# Reading the interface between a minibinder and an antitoxin domain

The surface this binder covered combined a pair of short strands, the loop joining them, and neighbouring helices where hydrophobic side chains lay among charged ones. It belonged to an Xre/MbcA/ParS-like antitoxin toxin-binding domain protein from Actinomycetes. Every structure and binding outcome here was computed, and none was measured in an experiment.

Target: MSANPARRSTAAKSTTPKSAATVTVGGKVVDITRFRTEVLIERAGSVTAAAELLGVSKSQPSRWRTGEETPSPEKARALNDLEHVFSRAALIFEPDVIKDWMTGPNSYLQGARPIDVLRRRGVSEVLDALDAAEQIAFG

Starting binder: MTEFEKEFEEAMNEFLEDKSLKDKIYLLKILKRFIENDYGVEDFSEEEIKQILRAIDRMIEELKKLL

The predicted pose of the binder on its target:
């Protein structure tokens, strides 16, 4: 392998310590996962609505918020992905519309619900669907 | 402002980097309430928590000037 600088840049797509569910300041840890849980509850409008978006039992988001239970790494990623989608959707939709958009059938996604696409295939297609919705709304 | 406050602001600016101006303010307000309830900051001293809350207030005020 003669010259590999470009290879190292492409390999940088792997997760790094910065993708962890924590933020460190002054040598101490702020629990970002619990914060993201609180944000999702606020954006969804209720603990029950947040649980529905995550596909978890009705009481799990409340237990995550208080620290009684710690979400699995998979659920921590789901919290992060949902916040990313909500932040992007907030540029387009009023807050009370975003949840309905996430849970209703979407023509750009061939009838799939954005929340199901997010869980199965990740955030990229959902962001593309939001880009499409933005062009229709403002185009 | 203290060095701890500057460090917190820098870390939060990185965390919020890709959020819209309005969404940054929204998230910081939720974070303030979260920390006022002592969530997520169990390892921090009372003085450090006060510094975090001051930094959050300052960040919100600065962001509102940009609206």
């Amino acid at each position: 392998m003669s010259a590999n600088p470009a290879r190292r840049s492409t390999a940088a797509k792997s997760t790094t310590p910065k993708s962890a569910a924590t933020v460190t300041v002054g040598g101490k840890v702020v629990d970002i996962t619990r914060f993201r849980t609180e944000v999702l509850i606020e954006r969804a409008g209720s603990v029950t609505a947040a649980a529905e978006l995550l596909g978890v039992s009705k009481s799990q988001p409340s237990r995550w918020r208080t620290g009684e239970e710690t979400p699995s790494p998979e659920k921590a990623r789901a919290l992060n992905d949902l916040e990313h989608v909500f932040s992007r959707a907030a540029l387009i939709f009023e807050p009370d519309v975003i949840k309905d958009w996430m849970t209703g059938p979407n023509s750009y996604l061939q009838g799939a619900r954005p929340i199901d696409v997010l869980r199965r295939r990740g955030v990229s297609e959902v962001l593309d669907a939001l880009d499409a919705a933005e062009q229709i709304a403002f185009g | 402002m203290t060095e701890f406050e500057k460090e917190f602001e820098e870390a939060m600016n990185e965390f919020l980097e890709d959020k819209s101006l309005k969404d940054k303010i929204y998230l910081l307000k939720i974070l303030k309430r979260f920390i006022e309830n002592d969530y997520g900051v169990e390892d921090f001293s009372e003085e450090e928590i006060k510094q975090i809350l001051r930094a959050i207030d300052r960040m919100i005020e600065e962001l509102k000037k940009l609206l």

The 67-residue starting binder was the first lead. Each mutant was built from the current lead and compared with it. Swapped residues always belong to the binder.

## The strands and the helical face

The first mutant changed Lys19 to Glu and Phe44 to Leu. Lys19 had hydrogen-bonded to target Ser87, while Phe44 lay against target Val25, Lys28, Val29 and Val30. Predicted binding was much weaker. Glu19 sat near the like-charged target Glu83, the hydrogen bonds to Ser87 disappeared, and Leu44 kept only Lys28. The smaller side chain probably covered the strands poorly, though either swap could have contributed.

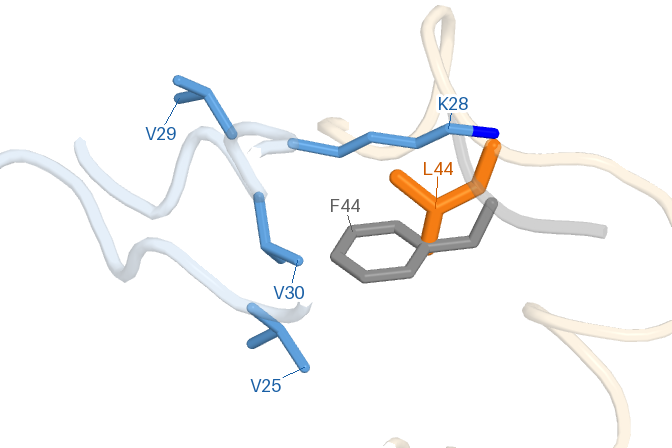
Phe44 to Leu beside target Val25, Lys28, Val29 and Val30, with the old side chain gray, the new one orange and the target's residues blue. These views use one predicted model apiece and draw its polar contacts as dashes; the discussion ignores those that don't recur across predictions.

Next came Arg33 to Gln and Glu48 to Lys. Arg33 had formed salt bridges with target Glu38 and Glu42, and Glu48 with target Lys28. This mutant was far less likely to bind, by the model, which could not place it reliably. Neutralizing one charge and reversing another plausibly spoiled both pairings.

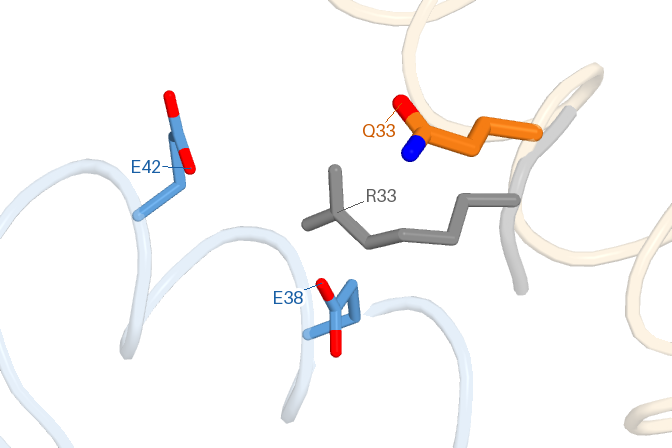
Arg33 to Gln near target Glu38 and Glu42.

Glu7 to Asp was paired with Tyr26 to Lys. Glu7 had touched target Val25 and hydrogen-bonded to the backbone of target Gly26; Tyr26 had rested against target Arg43. Predicted affinity decreased sharply, and again no dependable arrangement emerged. Aspartate has less reach than glutamate, and lysine might repel Arg43, but both explanations remained guesses.

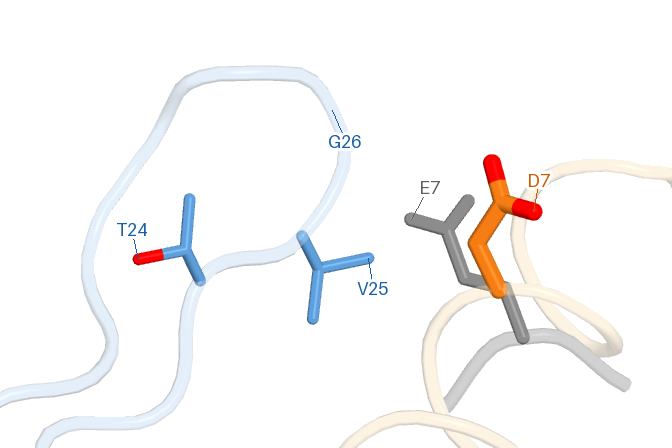
Glu7 to Asp beside target Thr24, Val25 and Gly26.

The same positions, facing the target's strand loop and Arg43, were then changed from Glu7 to Arg and Tyr26 to Gln. The modelled interaction got weaker. Arg7 only grazed Val25, without the bond to Gly26, and Gln26 hardly met Arg43. An aromatic ring can offer arginine a broad surface that glutamine probably could not replace.

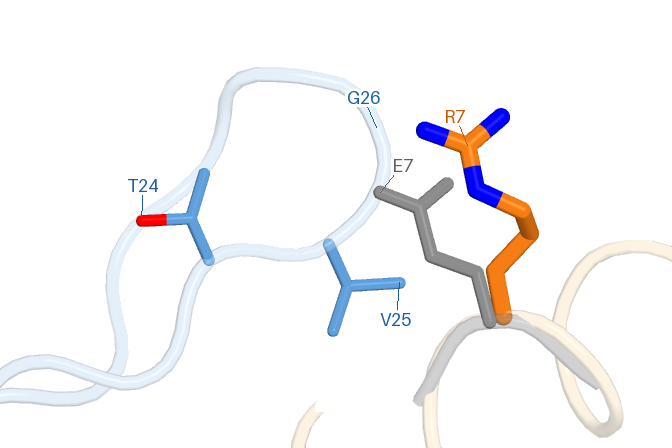
Glu7 to Arg beside target Thr24, Val25 and Gly26.

Another mutant combined Glu7 to Leu with Glu48 to Ser, changing the partners of target Gly26 and Lys28. Predicted binding was far weaker. Leu7 merely brushed Val25 and Gly26, and Ser48 made no lasting contact. Leucine's side chain cannot hydrogen-bond and serine is uncharged, so the binder likely lost polar anchors on both sides of the loop.

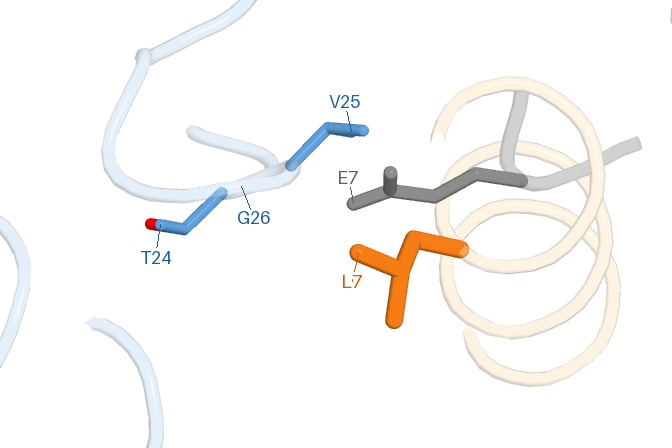
Leu in place of Glu7, with target Thr24, Val25 and Gly26.

Glu14 to Lys altered a residue with no stable target contact, while Tyr26 to His altered the ring against target Arg43. Predicted affinity decreased greatly. Lys14 came marginally close to target Lys18, and His26 left Arg43 for a faint contact with target Glu42. Lost ring contact or the approach of like charges might have been responsible.

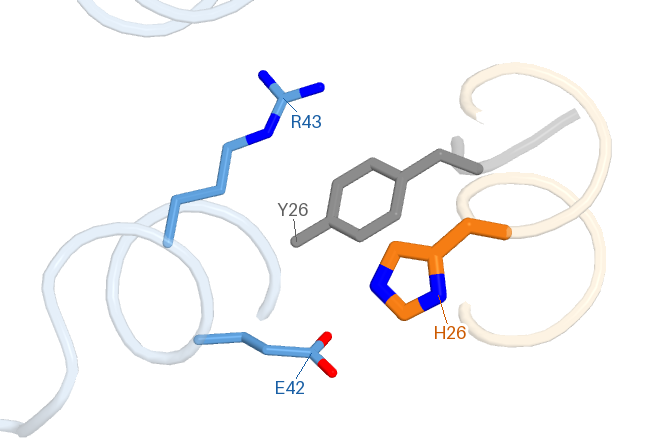
Tyr26 to His near target Glu42 and Arg43.

## The binder's third helix and the interface edges

Gly40 to Val was tested alone. The glycine had made a backbone-to-backbone hydrogen bond with target Asp31. The modelled interaction got stronger, and this mutant became the current lead. Val40 only skimmed target Arg34, but neighbouring binder Tyr39 gained a backbone hydrogen bond to that arginine. Valine restricts the backbone more than glycine does, so it may have helped position its neighbour.

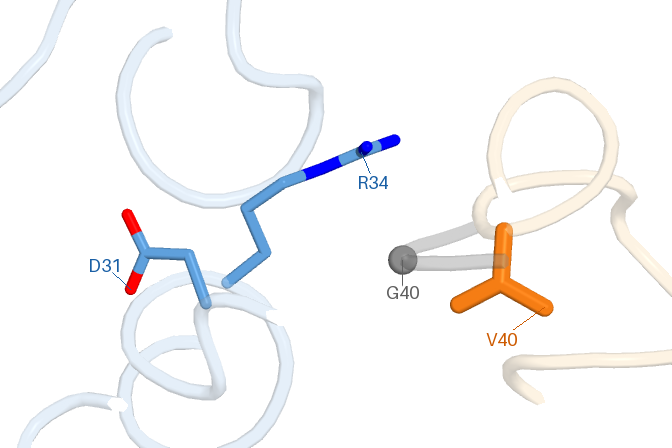
Gly40 to Val near target Asp31 and Arg34.

Phe4 to Tyr came with Ser20 to Asp. Phe4 had covered target Val25 and Gly26, and Ser20 had lightly touched target Leu91. By the model, the mutant was much less likely to bind. Tyr4 kept the same partners, Asp20 pressed against Leu91, and binder Lys19 gained a salt bridge with target Glu83. Polar groups beside hydrophobic surfaces may have been costly, but the contacts did not clearly explain the drop.

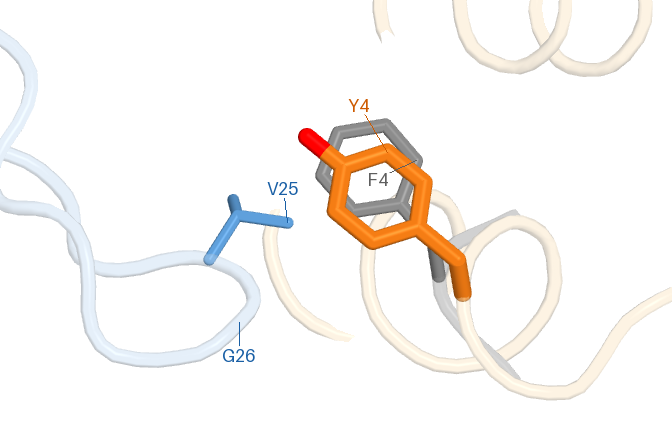
Phe4 to Tyr against target Val25 and Gly26.

## Around target Ile32 and Phe35

Phe15 to Leu and Ile30 to Val both trimmed hydrophobic side chains. Phe15 had contacted target Ile32 and Phe35; Ile30 had contacted target Phe35, Val39 and Glu42. Predicted affinity increased, and both swaps entered the current lead. Leu15 retained only Ile32, while the binder's new Val30 kept all its predecessor's partners. Less bulk may have let the helices settle together, though neither swap was isolated.

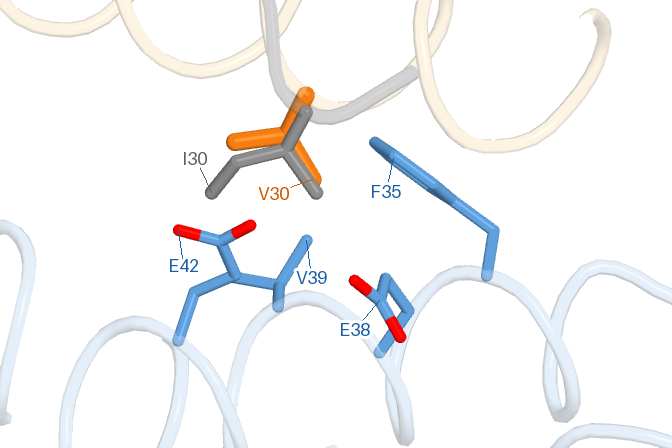
Ile30 to Val among target Phe35, Glu38, Val39 and Glu42.

Leu15 to Glu was then joined by Lys19 to Asn. Leu15 had rested on target Ile32, and Lys19 by now engaged both target Glu83 and Ser87. Predicted binding was weaker. Glu15 traded Ile32 for a salt bridge with target Lys18, and Asn19 kept only the hydrogen bond to Ser87. The new charge pair may have been a poor substitute for hydrophobic contact.

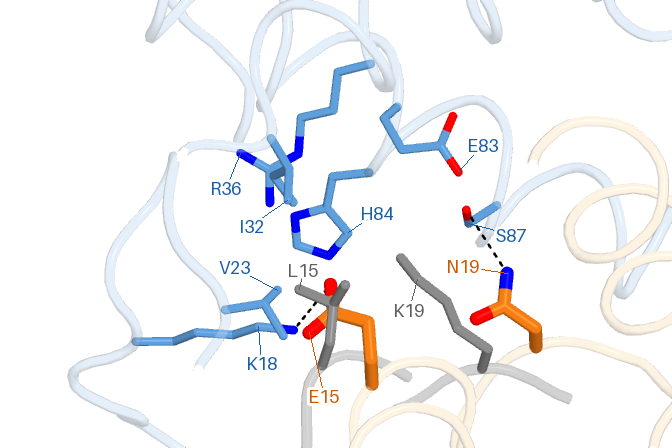
Leu15 to Glu and Lys19 to Asn, with target residues including Lys18, Ile32, Glu83 and Ser87.

## The strand loop and target Arg65

Glu7 to Ser and Ala11 to Asn both faced the strands, where Glu7 had met target Val25 and Gly26, and Ala11 had brushed target Thr24 and Val25. The modelled interaction got weaker. Ser7 preserved the Gly26 hydrogen bond and Asn11 added one to the Thr24 backbone, but neither contacted Val25. Hydrogen bonds must compete with water, so the extra one may have brought little benefit.

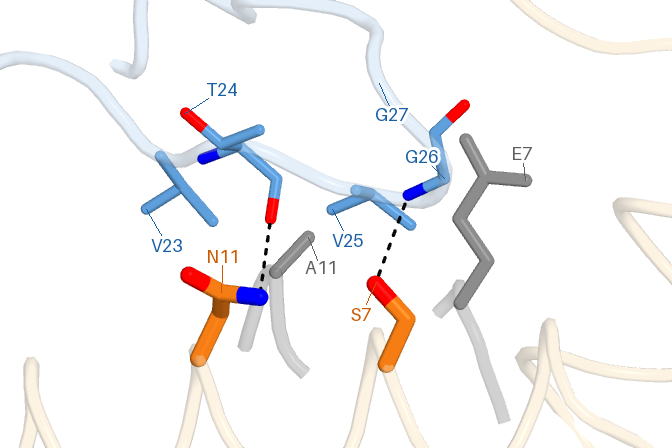
Glu7 to Ser and Ala11 to Asn along target Val23 through Gly27.

Leu15 to Phe accompanied Tyr39 to Phe. Leu15 had touched target Ile32, while Tyr39 had a backbone hydrogen bond to target Arg34 and lay against target Arg65 and Thr66. Predicted affinity decreased. Phe15 regained target Phe35, and Phe39 lost Thr66 while keeping its other partners. Either the restored bulk or the missing hydroxyl could have mattered.

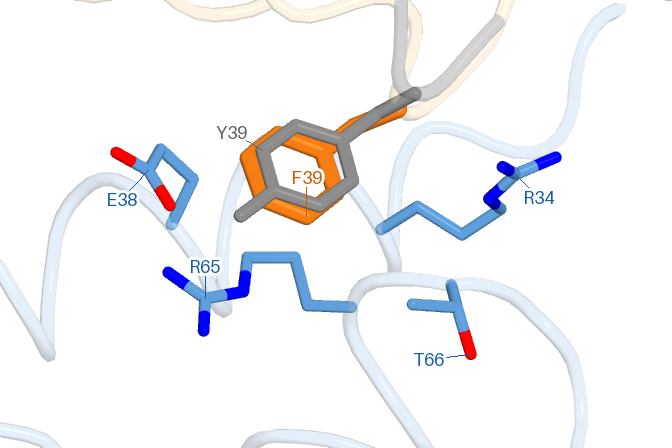
Tyr39 to Phe near target Arg34, Glu38, Arg65 and Thr66.

## Target Ser87 and Arg34

Lys19 to Glu was tried with Asp23 to Glu. Both old residues had hydrogen-bonded to target Ser87; Lys19 also paired with target Glu83, and Asp23 with target Arg43. This mutant was more likely to bind, by the model, and became the current lead with both swaps. Glu19 held Ser87, while the longer Glu23 kept Arg43 and reached target Ala90. Binder Tyr39 also gained a hydrogen bond to target Arg65.

These contacts apparently outweighed having both glutamates near Glu83. Glu19 had also appeared in the first mutant, without the Ser87 bond, so its value probably depended on the accompanying residues.

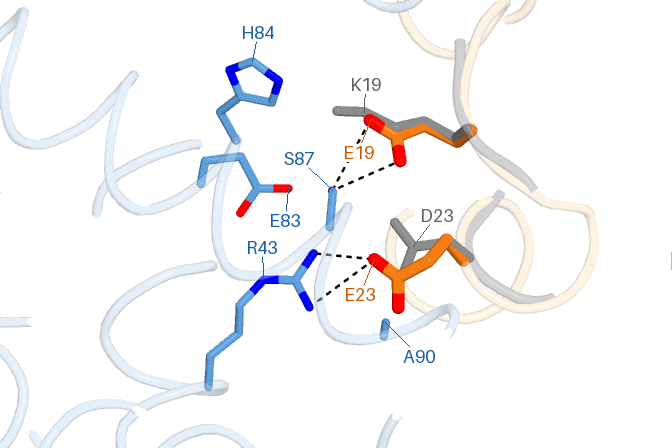
Asp23 to Glu and Lys19 to Glu, with target Arg43, Glu83, His84, Ser87 and Ala90.

Val40 to Gly reverted a residue that now had no persistent target contact. Predicted binding was weaker, so valine stayed. Gly40 lightly touched target Val29 through Asp31 and Arg34, and some contacts appeared elsewhere, but binder Tyr39 lost its hydrogen bonds to target Arg34 and Arg65. This supported the idea that valine acted through its neighbours.

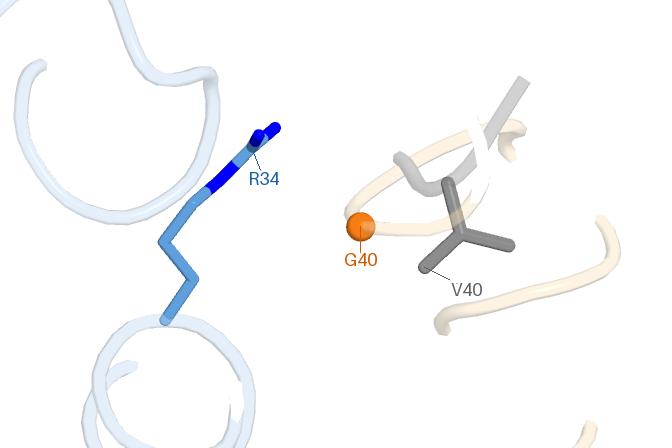
Val40 to Gly near target Arg34, with the old binder laid onto the new pose.

Glu19 to Ser shortened the side chain that hydrogen-bonded to target Ser87 and sat near target Glu83. The modelled interaction got much weaker. Ser19 made no sustained contact, and more distant links vanished too: binder Tyr39 with target Arg65, and binder Asp43 with target Arg34. Serine was probably too short to reach Ser87, and removing the like charge did not compensate.

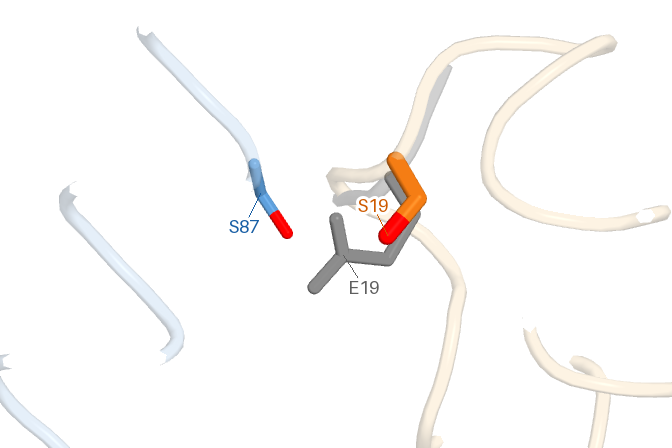
Glu19 to Ser beside target Ser87.

## Hydrophobic contacts at target Phe35 and Val25

Phe34 to Leu replaced a binder ring lying among target Arg34, Phe35, Glu38 and Arg65. Predicted affinity decreased steeply. Leu34 kept Phe35 and Glu38 but reached neither arginine, and binder Tyr39 lost its hydrogen bonds to both. The broad, flat ring likely supported this whole region.

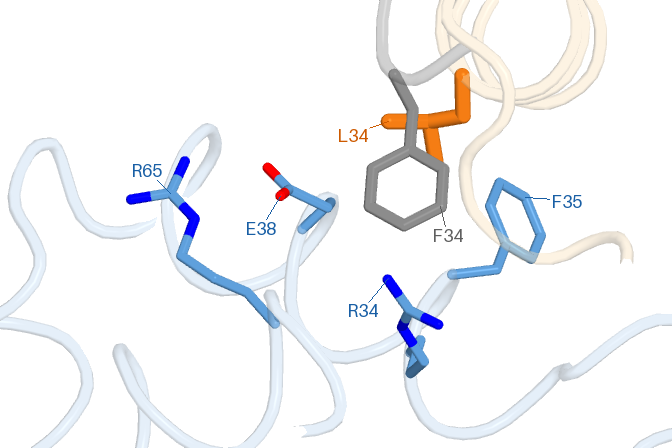
Phe34 to Leu among target Arg34, Phe35, Glu38 and Arg65.

Phe8 to Met changed a ring resting on target Val25. The mutant was less likely to bind, by the model. Met8 still touched Val25, although binder Phe34 lost target Arg65. A flexible side chain may have braced the binder less well, but the local contacts offered no clear explanation.

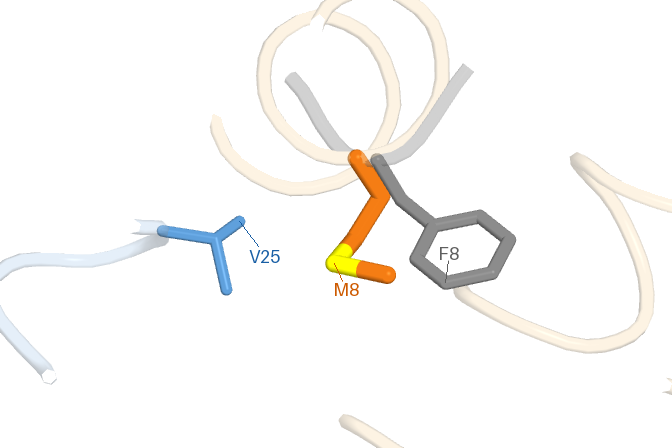
Phe8 to Met against target Val25.

Glu23 to Met was combined with binder Val30 to Tyr. Glu23 had paired with target Arg43 and touched target Ala90, while Val30 had nestled against target Phe35, Val39 and Glu42. Predicted binding was far weaker, with no trustworthy placement of the binder. Methionine cannot form a salt bridge, and tyrosine may have been too large for the site.

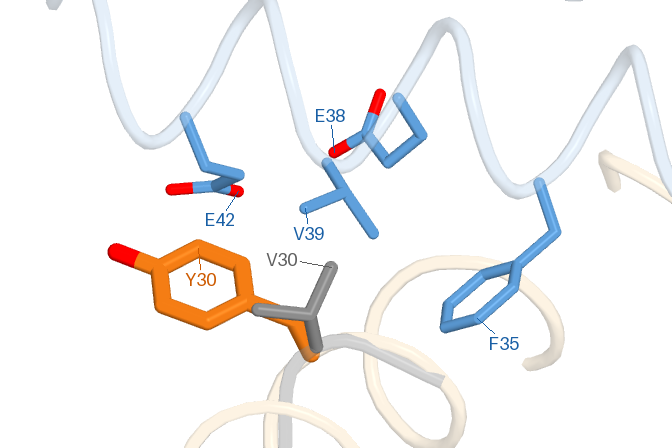
Val30 to Tyr near target Phe35, Glu38, Val39 and Glu42, with the mutant laid onto the earlier design's pose.

## What this target wants from a binder

The best design carried Phe15 to Leu, Lys19 to Glu, Asp23 to Glu, Ile30 to Val and Gly40 to Val. Its interface was confidently modelled, and its predicted binding was far stronger than the starting binder's.

Final binder: MTEFEKEFEEAMNELLEDESLKEKIYLLKVLKRFIENDYVVEDFSEEEIKQILRAIDRMIEELKKLL

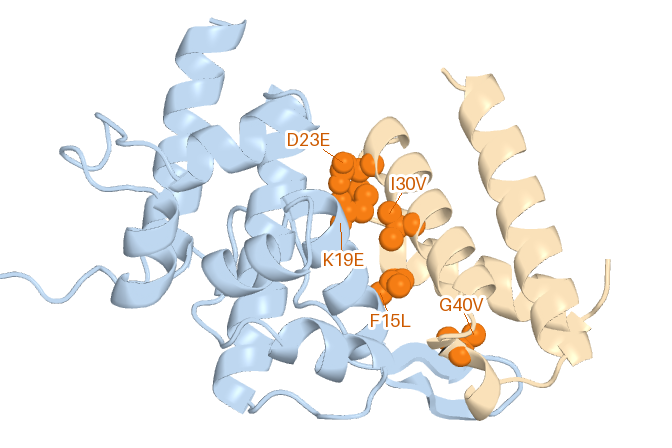
The final complex, with the target pale blue, the binder pale orange and side chains differing from the start shown as orange spheres.

The predictions favored aromatic cover for the target's strands from binder Phe4, Phe8 and Phe44. On the hydrophobic patch of target Ile32, Phe35 and Val39, they favored modest aliphatic side chains at binder positions 15 and 30, beside the untested Leu27 and Leu31. Rings suited the target's arginines: binder Tyr26 at Arg43, and binder Phe34 and Tyr39 at Arg34 and Arg65, apparently supported by Val40.

Around these, the model favored polar side chains with enough reach. Binder Glu7 met target Gly26, and Glu19 met target Ser87. Salt bridges joined binder Glu23, Arg33, Asp43 and Glu48 to target Arg43, Glu42, Arg34 and Lys28, respectively.

Single swaps gave the clearest predicted cautions: avoid replacing the rings at positions 8 and 34 with methionine and leucine, shortening position 19 to serine, or returning position 40 to glycine. Paired swaps argued more tentatively against losing the retained salt bridges, placing bulk at position 30, or adding polar groups at hydrophobic contacts.